# Fitting a helical minibinder to an EIIA surface

Binding a surface that mixes greasy and charged groups poses a chemical problem: covering hydrophobic side chains is favorable, but stripping water from polar ones is costly unless they find new partners. This site on the ascorbate-specific PTS system EIIA component from Oceanotoga offered such a mixture, with leucines and tyrosines among histidines, lysines and acids. Structures and binding changes alike came from computation, with nothing measured at the bench.

Target: MSGKHYLEAVFLNEIIPLQNIKTNINAENWEQAVRISGELLLKNKSIKENYILKMIENVKKYGPYIVISPGIALAHAESSDDVLKNDISMIILKNGVKFGNKANDPVKIIISFSAKESKSHLKILSKLSEIMDNKDFYKKITNINKSEEIYTFINK

Starting binder: SSEAAAEFADYLKENYDDNIEEFIELAEKLREDVSESMIEKYDKILSLLKELADLYREIKDNGEENEESDKEFKRVYRILIKRFAGIFIYSLDQ

A model of the two together, with the target as the first chain:
């Protein structure tokens, strides 16, 4: 590898692992949705349980700043001893939930991630930015019923 | 409010989309208006912006720039603009 720049390396790697993609998820509210998404990171041993609590507390304390575009939330918390590995999860809800962001609610796609440091944080955003740049991303993802098909669409 | 944050994000994109360095200068100035309870979160988003600017400058200086890396930089930058707008507007409500 000829020292290709940091941002381009994202295309050579899996964006979101298949086991971290779940569709048709029932969540009664945003807090439950964030918890379910974060539990995928916990299952991979990428975070400790307290990281999920921190993500939820951040939304309660700082408002729904994590809802960054129509229907999509990017949940994360600050790096600490609670982050063991860089990781990304995605859940797609059967029915959207409201975070309290009138411009972007309701949310059906919750992406949670853990990043050990600022550079890893930027790498994760770069990976996610490509799939979200497709204006049909939300429509296609929310209409796919199988995690395997979502995985293939995302990682093309 | 979330409407005010969205309007501010649109303003920032419209006026700073092509100049992350000017945006960072604005963010440095706005820092003095940020509530004490929000300053840690604010400084972390500012640090991310600065690191992004440094990485992009390094890519350009090394002659490694191409169309795909420019698009990815712009997308990441716009995500950070939206996060920044939300954090700043929410900090004023504190």
């Amino acid at each position: 590898m000829s020292g290709k720049h940091y941002l381009e390396a994202v295309f050579l790697n899996e964006i979101i692992p298949l086991q971290n993609i779940k569709t048709n998820i029932n969540a009664e509210n945003w807090e439950q949705a964030v918890r379910i998404s974060g539990e995928l990171l916990l299952k991979n041993k990428s975070i400790k349980e307290n990281y999920i609590l921190k993500m939820i507390e951040n939304v309660k304390k700082y408002g729904p700043y994590i809802v960054i575009s129509p229907g999509i939330a990017l949940a994360h918390a600050e790096s600490s001893d609670d982050v063991l590995k860089n990781d990304i999860s995605m859940i797609i809800l059967k029915n959207g939930v409201k975070f309290g962001n009138k411009a972007n609610d309701p949310v059906k796609i919750i992406i949670s991630f853990s990043a050990k440091e600022s550079k890893s944080h930027l790498k994760i955003l770069s990976k996610l930015s490509e799939i979200m740049d497709n204006k049909d991303f939300y429509k296609k993802i929310t209409n796919i019923n199988k995690s395997e098909e979502i995985y293939t669409f995302i990682n093309k | 409010s979330s409407e005010a944050a969205a309007e501010f994000a649109d303003y920032l994109k419209e006026n700073y989309d092509d100049n992350i360095e000017e945006f960072i200068e604005l963010a440095e100035k706005l820092r003095e208006d940020v509530s004490e309870s929000m300053i840690e979160k604010y400084d972390k988003i500012l640090s991310l912006l600065k690191e992004l600017a440094d990485l992009y400058r390094e890519i350009k200086d090394n002659g490694e720039e191409n169309e795909e890396s420019d698009k990815e930089f712009k997308r990441v930058y716009r995500i950070l603009i939206k996060r920044f707008a939300g954090i700043f507007i929410y900090s004023l409500d504190q």

The 94-residue binder engaged the target mainly through its third and fourth helices. Each round edited the template, meaning the best design up to that point.

## Round 1: N62Q and R83L

Binder Arg83, in helix 4, hydrogen-bonded to target His76 and His121, while Asn62, in helix 3, had no stable contact. The edits were predicted to improve binding greatly, and both entered the template.

Leu83 lay against target Tyr65 and Ile68, and binder Lys41, Lys82 and Ile87 gained packing nearby. Gln62 remained unengaged, so replacing a partly buried charge with hydrocarbon was the likelier cause, though it was not tested alone.

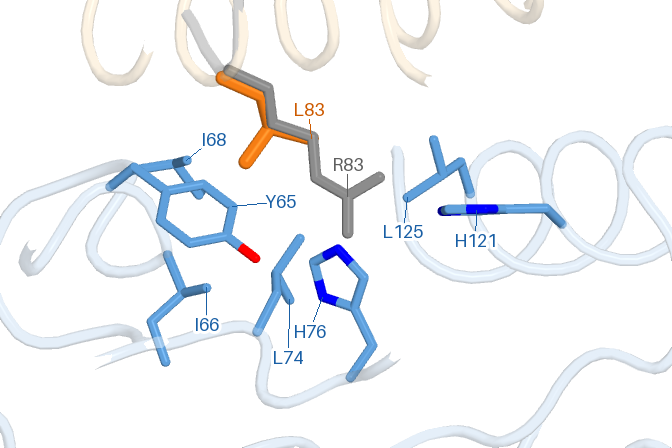
R83L, with the old side chain gray, the new one orange and target residues blue, including Tyr65, Ile68, His76 and His121. These views use one predicted model apiece and draw its polar contacts as dashes; only those that persist from model to model count as bonds in the text.

## Round 2: K41M and L52Y

In helix 3, Lys41 rested against target Tyr62 and Tyr65, hydrogen-bonded to Tyr65 and formed a salt bridge with Glu78. Binder Leu52 touched target Leu122. Predicted affinity was lower, and the template stood.

Met41 kept only target Tyr62, while Tyr52 still met Leu122. Methionine resembles lysine's stem but lacks its amine, so the missing polar bonds may have mattered.

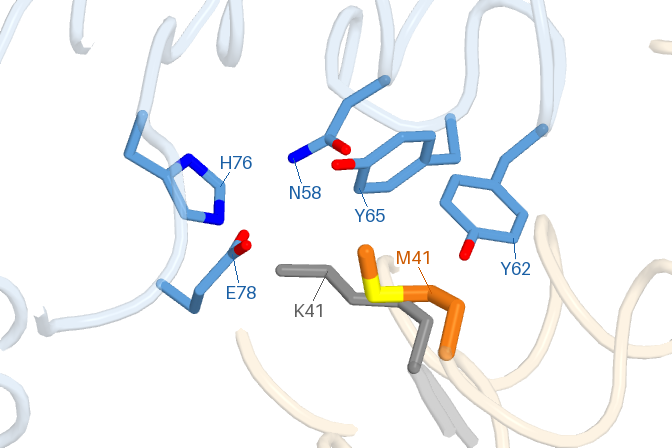
K41M beside target Tyr62, Tyr65 and Glu78.

## Round 3: E58V and Y90E

Tyr90, late in helix 4, covered target Gly63, Pro64 and Tyr65, and Glu58 in helix 3 grazed target Gly3. The pair came out far behind in the prediction and was dropped.

Glu90 only brushed target Tyr62, and Val58 had no lasting partner. A carboxylate was probably a poor substitute for a broad ring against this loop.

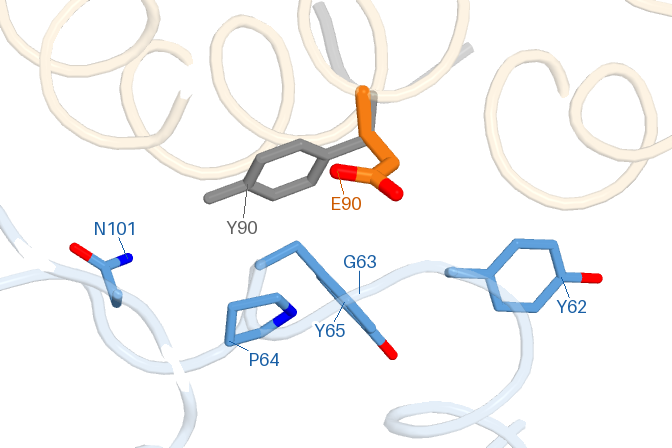
Y90E near target Tyr62, Gly63, Pro64 and Tyr65.

## Round 4: S37A, Y56K and I87V

Ile87 in helix 4 contacted target Tyr62 and Tyr65. In helix 3, Ser37 skimmed target Lys61 and Tyr62, and Tyr56 had no regular partner. The variant was predicted to bind more weakly and was set aside.

Val87 retained only target Tyr65, Ala37 behaved like serine, and Lys56 stayed off the interface. The lost contact might have contributed, but so might an effect of Y56K on the binder's own fold.

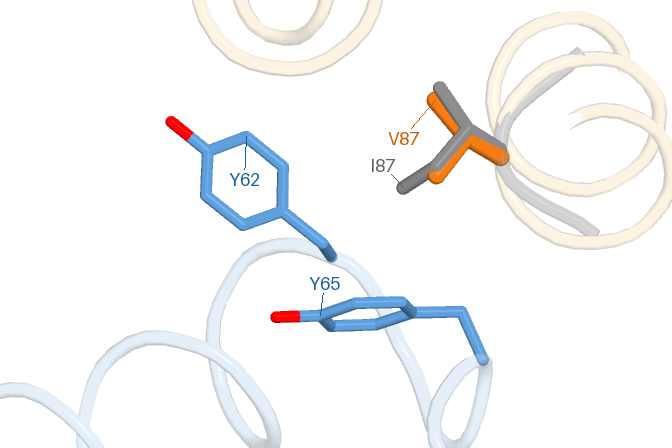
I87V with target Tyr62 and Tyr65.

## Round 5: K41A and K82Y

Binder Lys41 linked target Tyr62, Tyr65 and Glu78, while Lys82 in helix 4 lay along target Ile68 and hydrogen-bonded to its backbone. The edits were predicted to impair binding severely, and neither was kept.

Ala41 reached only target Tyr62, and Tyr82 made no consistent contact. Losing two polar anchors together plausibly explained the large drop.

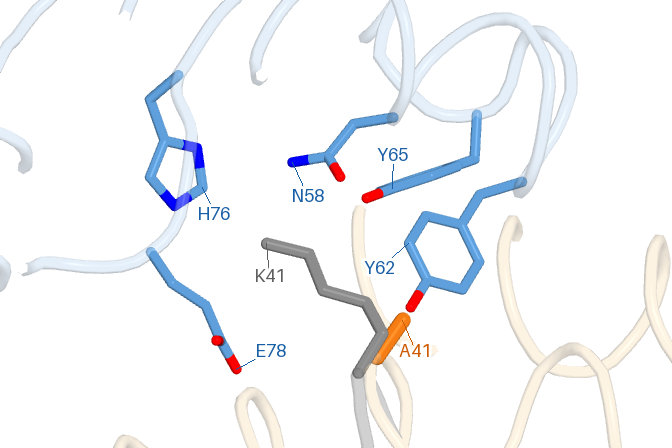
K41A among target Tyr62, Tyr65 and Glu78.

## Round 6: M38L, E58Q and L80Y

Leu80 in helix 4 sat against target Leu125. In helix 3, Met38 touched target Tyr62 and Glu58 grazed Gly3. Predicted affinity was much lower, leaving the template unchanged.

Leu38 kept its partner and Gln58 had none. Tyr80 contacted target His121, Leu122 and Leu125 and hydrogen-bonded to the histidine, but binder Leu48 lost Leu122. The larger ring may have crowded an already well-fitted patch.

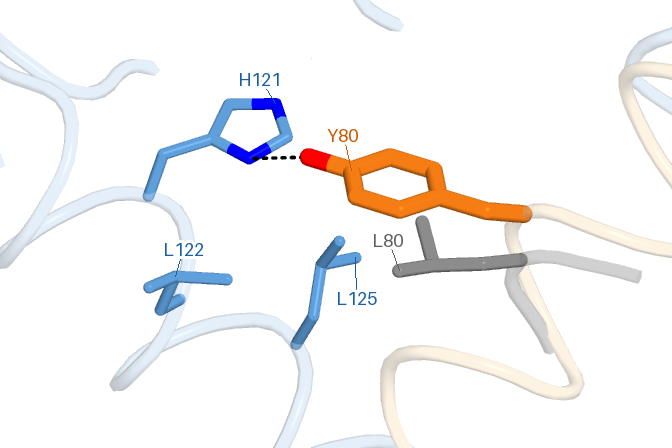
L80Y against target His121, Leu122 and Leu125.

## Round 7: L83I, I87V and Y90L

All three helix 4 residues touched target Tyr65, with Leu83 also reaching the target's Ile68, Ile87 its Tyr62, and Tyr90 its Gly63 and Pro64. The combination was predicted to diminish binding sharply and was discarded.

Ile83 lost target Tyr65, Val87 lost Tyr62 and Leu90 lost Gly63. Every replacement was hydrophobic, suggesting that shape and reach also counted along this loop.

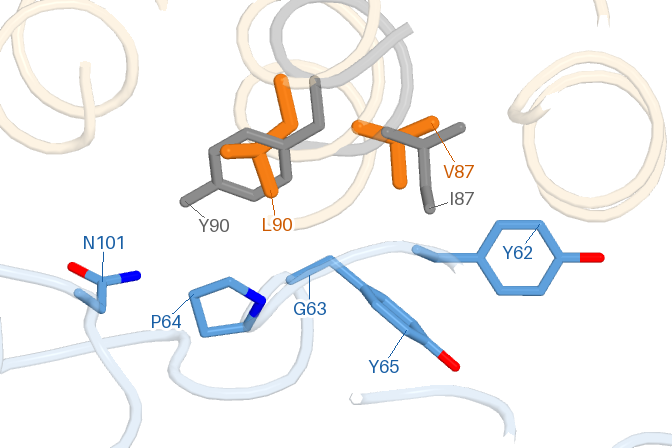
Y90L and I87V alongside target Tyr62, Gly63, Pro64 and Tyr65.

## Round 8: K41T, L48F and R75H

Binder Lys41 held target Tyr62, Tyr65 and Glu78. Leu48, in helix 3, met target Ser118, His121 and Leu122, and Arg75, in helix 4, hydrogen-bonded to target Ser129 and touched Asp133. This design came out far behind in the prediction and was not retained.

The binder sat differently, with Thr41 just reaching target Ala103, Phe48 on Tyr65 and Leu125, and His75 on Ser126 and Glu130. Added central bulk and lost polar bonds may together have shifted it.

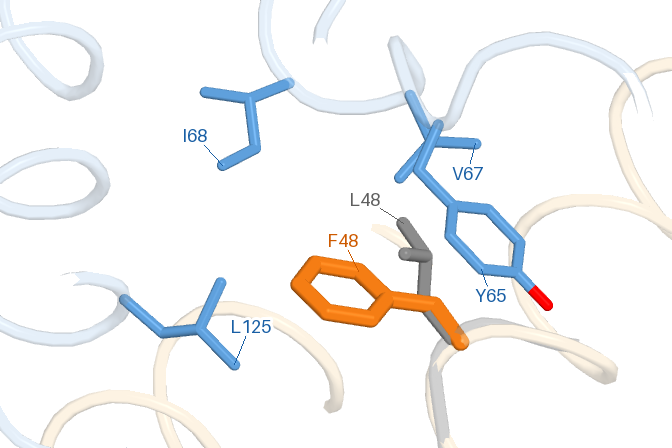
L48F with target Tyr65, Val67, Ile68 and Leu125, the old binder overlaid on the new pose.

## Round 9: E3D, E58D and I59L

Glu3 in helix 1 touched target Lys102. In helix 3, Ile59 contacted target Gly3, which Glu58 also grazed. Predicted affinity was essentially unchanged, so the template stayed.

Asp3 lightly brushed target Lys102 and Ala103, while Asp58 and Leu59 had no persistent partners. These peripheral contacts apparently contributed little.

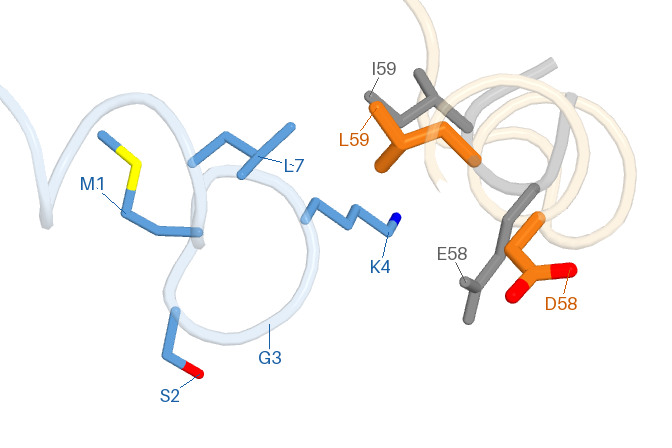
I59L and E58D near target Gly3, Lys4 and Leu7.

## Round 10: K41F and K82Y

Binder Lys41 supplied polar bonds to target Tyr65 and Glu78, and Lys82 to the target backbone at Ile68. The variant was predicted to bind far more weakly and was dropped.

The binder could not be placed reliably, leaving no new contacts to interpret. The result was consistent with round 5, suggesting that neither a small nor an aromatic residue at position 41 could rescue the loss of both lysines.

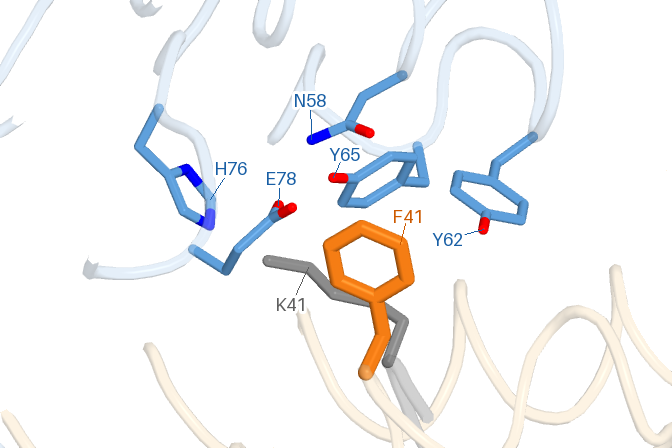
K41F with target Tyr62, Tyr65 and Glu78.

## Round 11: E64Q, E72F and I87W

Glu64, in a binder loop, touched target Lys4. In helix 4, Glu72 hydrogen-bonded to target Ser126, and Ile87 met Tyr62 and Tyr65. The edits were predicted to impair binding heavily, and none was carried forward.

Gln64 added a backbone hydrogen bond to target Lys4, Phe72 contacted Leu7, Phe11 and Ser126, and Trp87 kept both tyrosines. However, binder positions 72 and 82 lost their hydrogen bonds. The large rings perhaps disturbed the seating of helix 4.

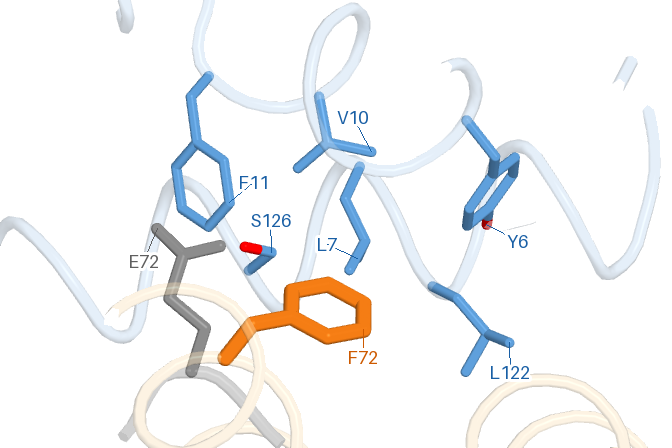
E72F among target Leu7, Phe11 and Ser126.

## Round 12: E3R and A6W

In helix 1, Glu3 contacted target Lys102 and Ala6 skimmed Ala103. The pair came out about level in the prediction and was not adopted.

Arg3 had no stable partner, while Trp6 lay on target Ala103 and Asn104. Either this edge was tolerant or the two effects cancelled.

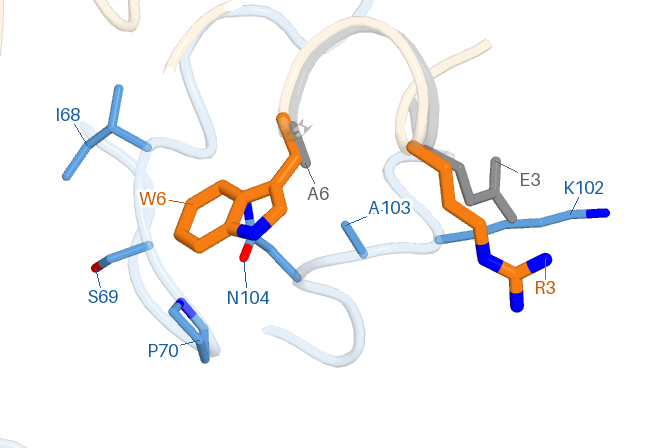
A6W and E3R near target Lys102, Ala103 and Asn104.

## Round 13: S37A, E51L and E72Q

Glu51 in helix 3 lay against target Ser118, Lys119 and Leu122, hydrogen-bonding to the serine. Binder Glu72 bonded to target Ser126, and Ser37 skimmed Lys61 and Tyr62. The edits were predicted to boost binding, and all three joined the template.

Leu51 covered the same residues without the hydrogen bond, while Gln72 and Ala37 preserved their contacts. Binder Lys44 now bonded to target Ser118, and Arg75 formed a salt bridge with Asp133. Leucine may have suited the hydrocarbon of target Lys119 and Leu122, and neutral Gln72 may have eased repulsion near Glu130, but neither effect was isolated.

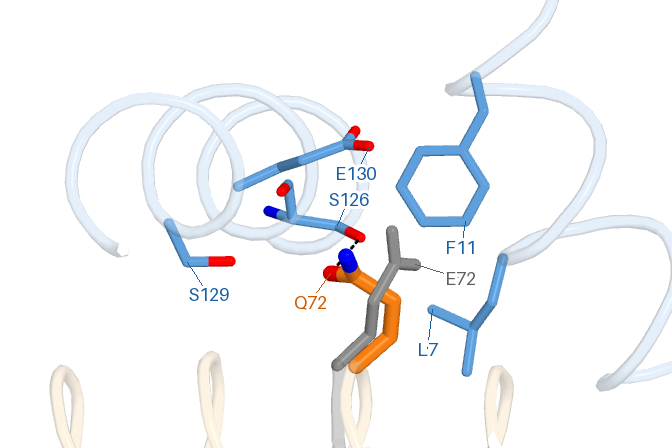
E72Q beside target Ser126, Ser129 and Glu130.

## Round 14: E64T, V76L and L83A

In helix 4, Val76 sat against target Leu125 and Ser126, and Leu83 against Tyr65 and Ile68. Binder Glu64 touched target Lys4. Predicted affinity was far lower, and the template stood.

No dependable placement emerged, so contacts could not explain the result. A cavity at binder position 83 and crowding at 76 were both plausible.

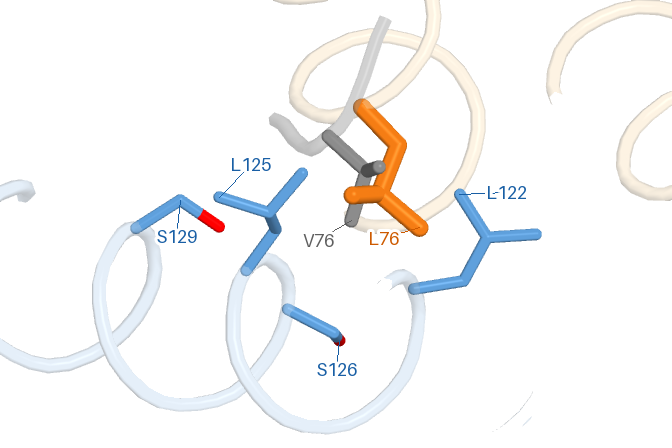
V76L with target Leu122, Leu125, Ser126 and Ser129.

## Round 15: M38S, I59A and I87V

Binder Met38 touched target Tyr62, Ile59 contacted target Gly3, Lys4 and Leu7, and Ile87 met target Tyr62 and Tyr65. The variant was predicted to bind more tightly and became the template.

Ser38 only grazed target Tyr62, Ala59 met Tyr6, and Val87 kept Tyr65. Binder Gln94 gained a hydrogen bond to the backbone of target Lys61. Smaller side chains may have let the helices settle, although the contacts gave no clear explanation. Since I87V also appeared in two losing rounds, valine seemed acceptable in this setting without being demonstrably helpful.

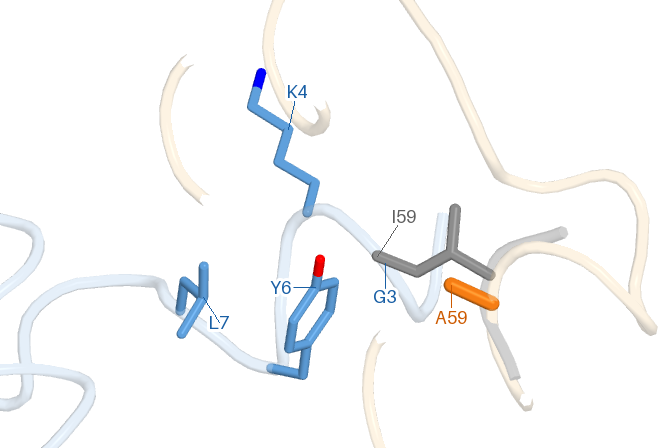
I59A near target Gly3, Lys4, Tyr6 and Leu7.

## The resulting design

The round 15 design was the best overall and came out far ahead of the start in the prediction, with a confidently modelled interface. It carried S37A, M38S, E51L, I59A, N62Q, E72Q, R83L and I87V.

Final binder: SSEAAAEFADYLKENYDDNIEEFIELAEKLREDVSEASIEKYDKILSLLKLLADLYREAKDQGEENEESDKQFKRVYRILIKLFAGVFIYSLDQ

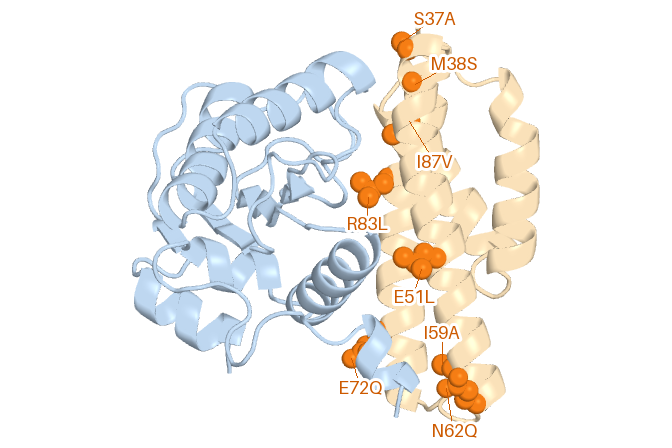
The whole final complex, with the target pale blue, the binder pale orange and side chains that differ from the start as orange spheres.

## What the predictions favored

The predictions favored a closely fitted aliphatic center. Binder Leu48, Leu51, Val76, Ile79 and Leu80 covered the target helix around Leu122 and Leu125. Against the target loop from Gly63 to Ile68, the preferred designs had leucine at binder position 83, valine or isoleucine at 87, and tyrosine at 90.

Around that center, they favored polar groups with specific partners: binder Lys41 with target Tyr65 and Glu78, Lys82 with the target's Ile68 backbone, and Arg75 with its Asp133. The binder's neutral Gln72 ended up hydrogen-bonded to target Glu130, while positions 3 and 6 appeared tolerant.

They disfavored designs that replaced binder Lys41 or Tyr90, shrank or reshaped Leu83, or put aromatic bulk at 48, 72, 80 or 87, even where that added contacts. Because edits always came in groups, each of these preferences remained an inference.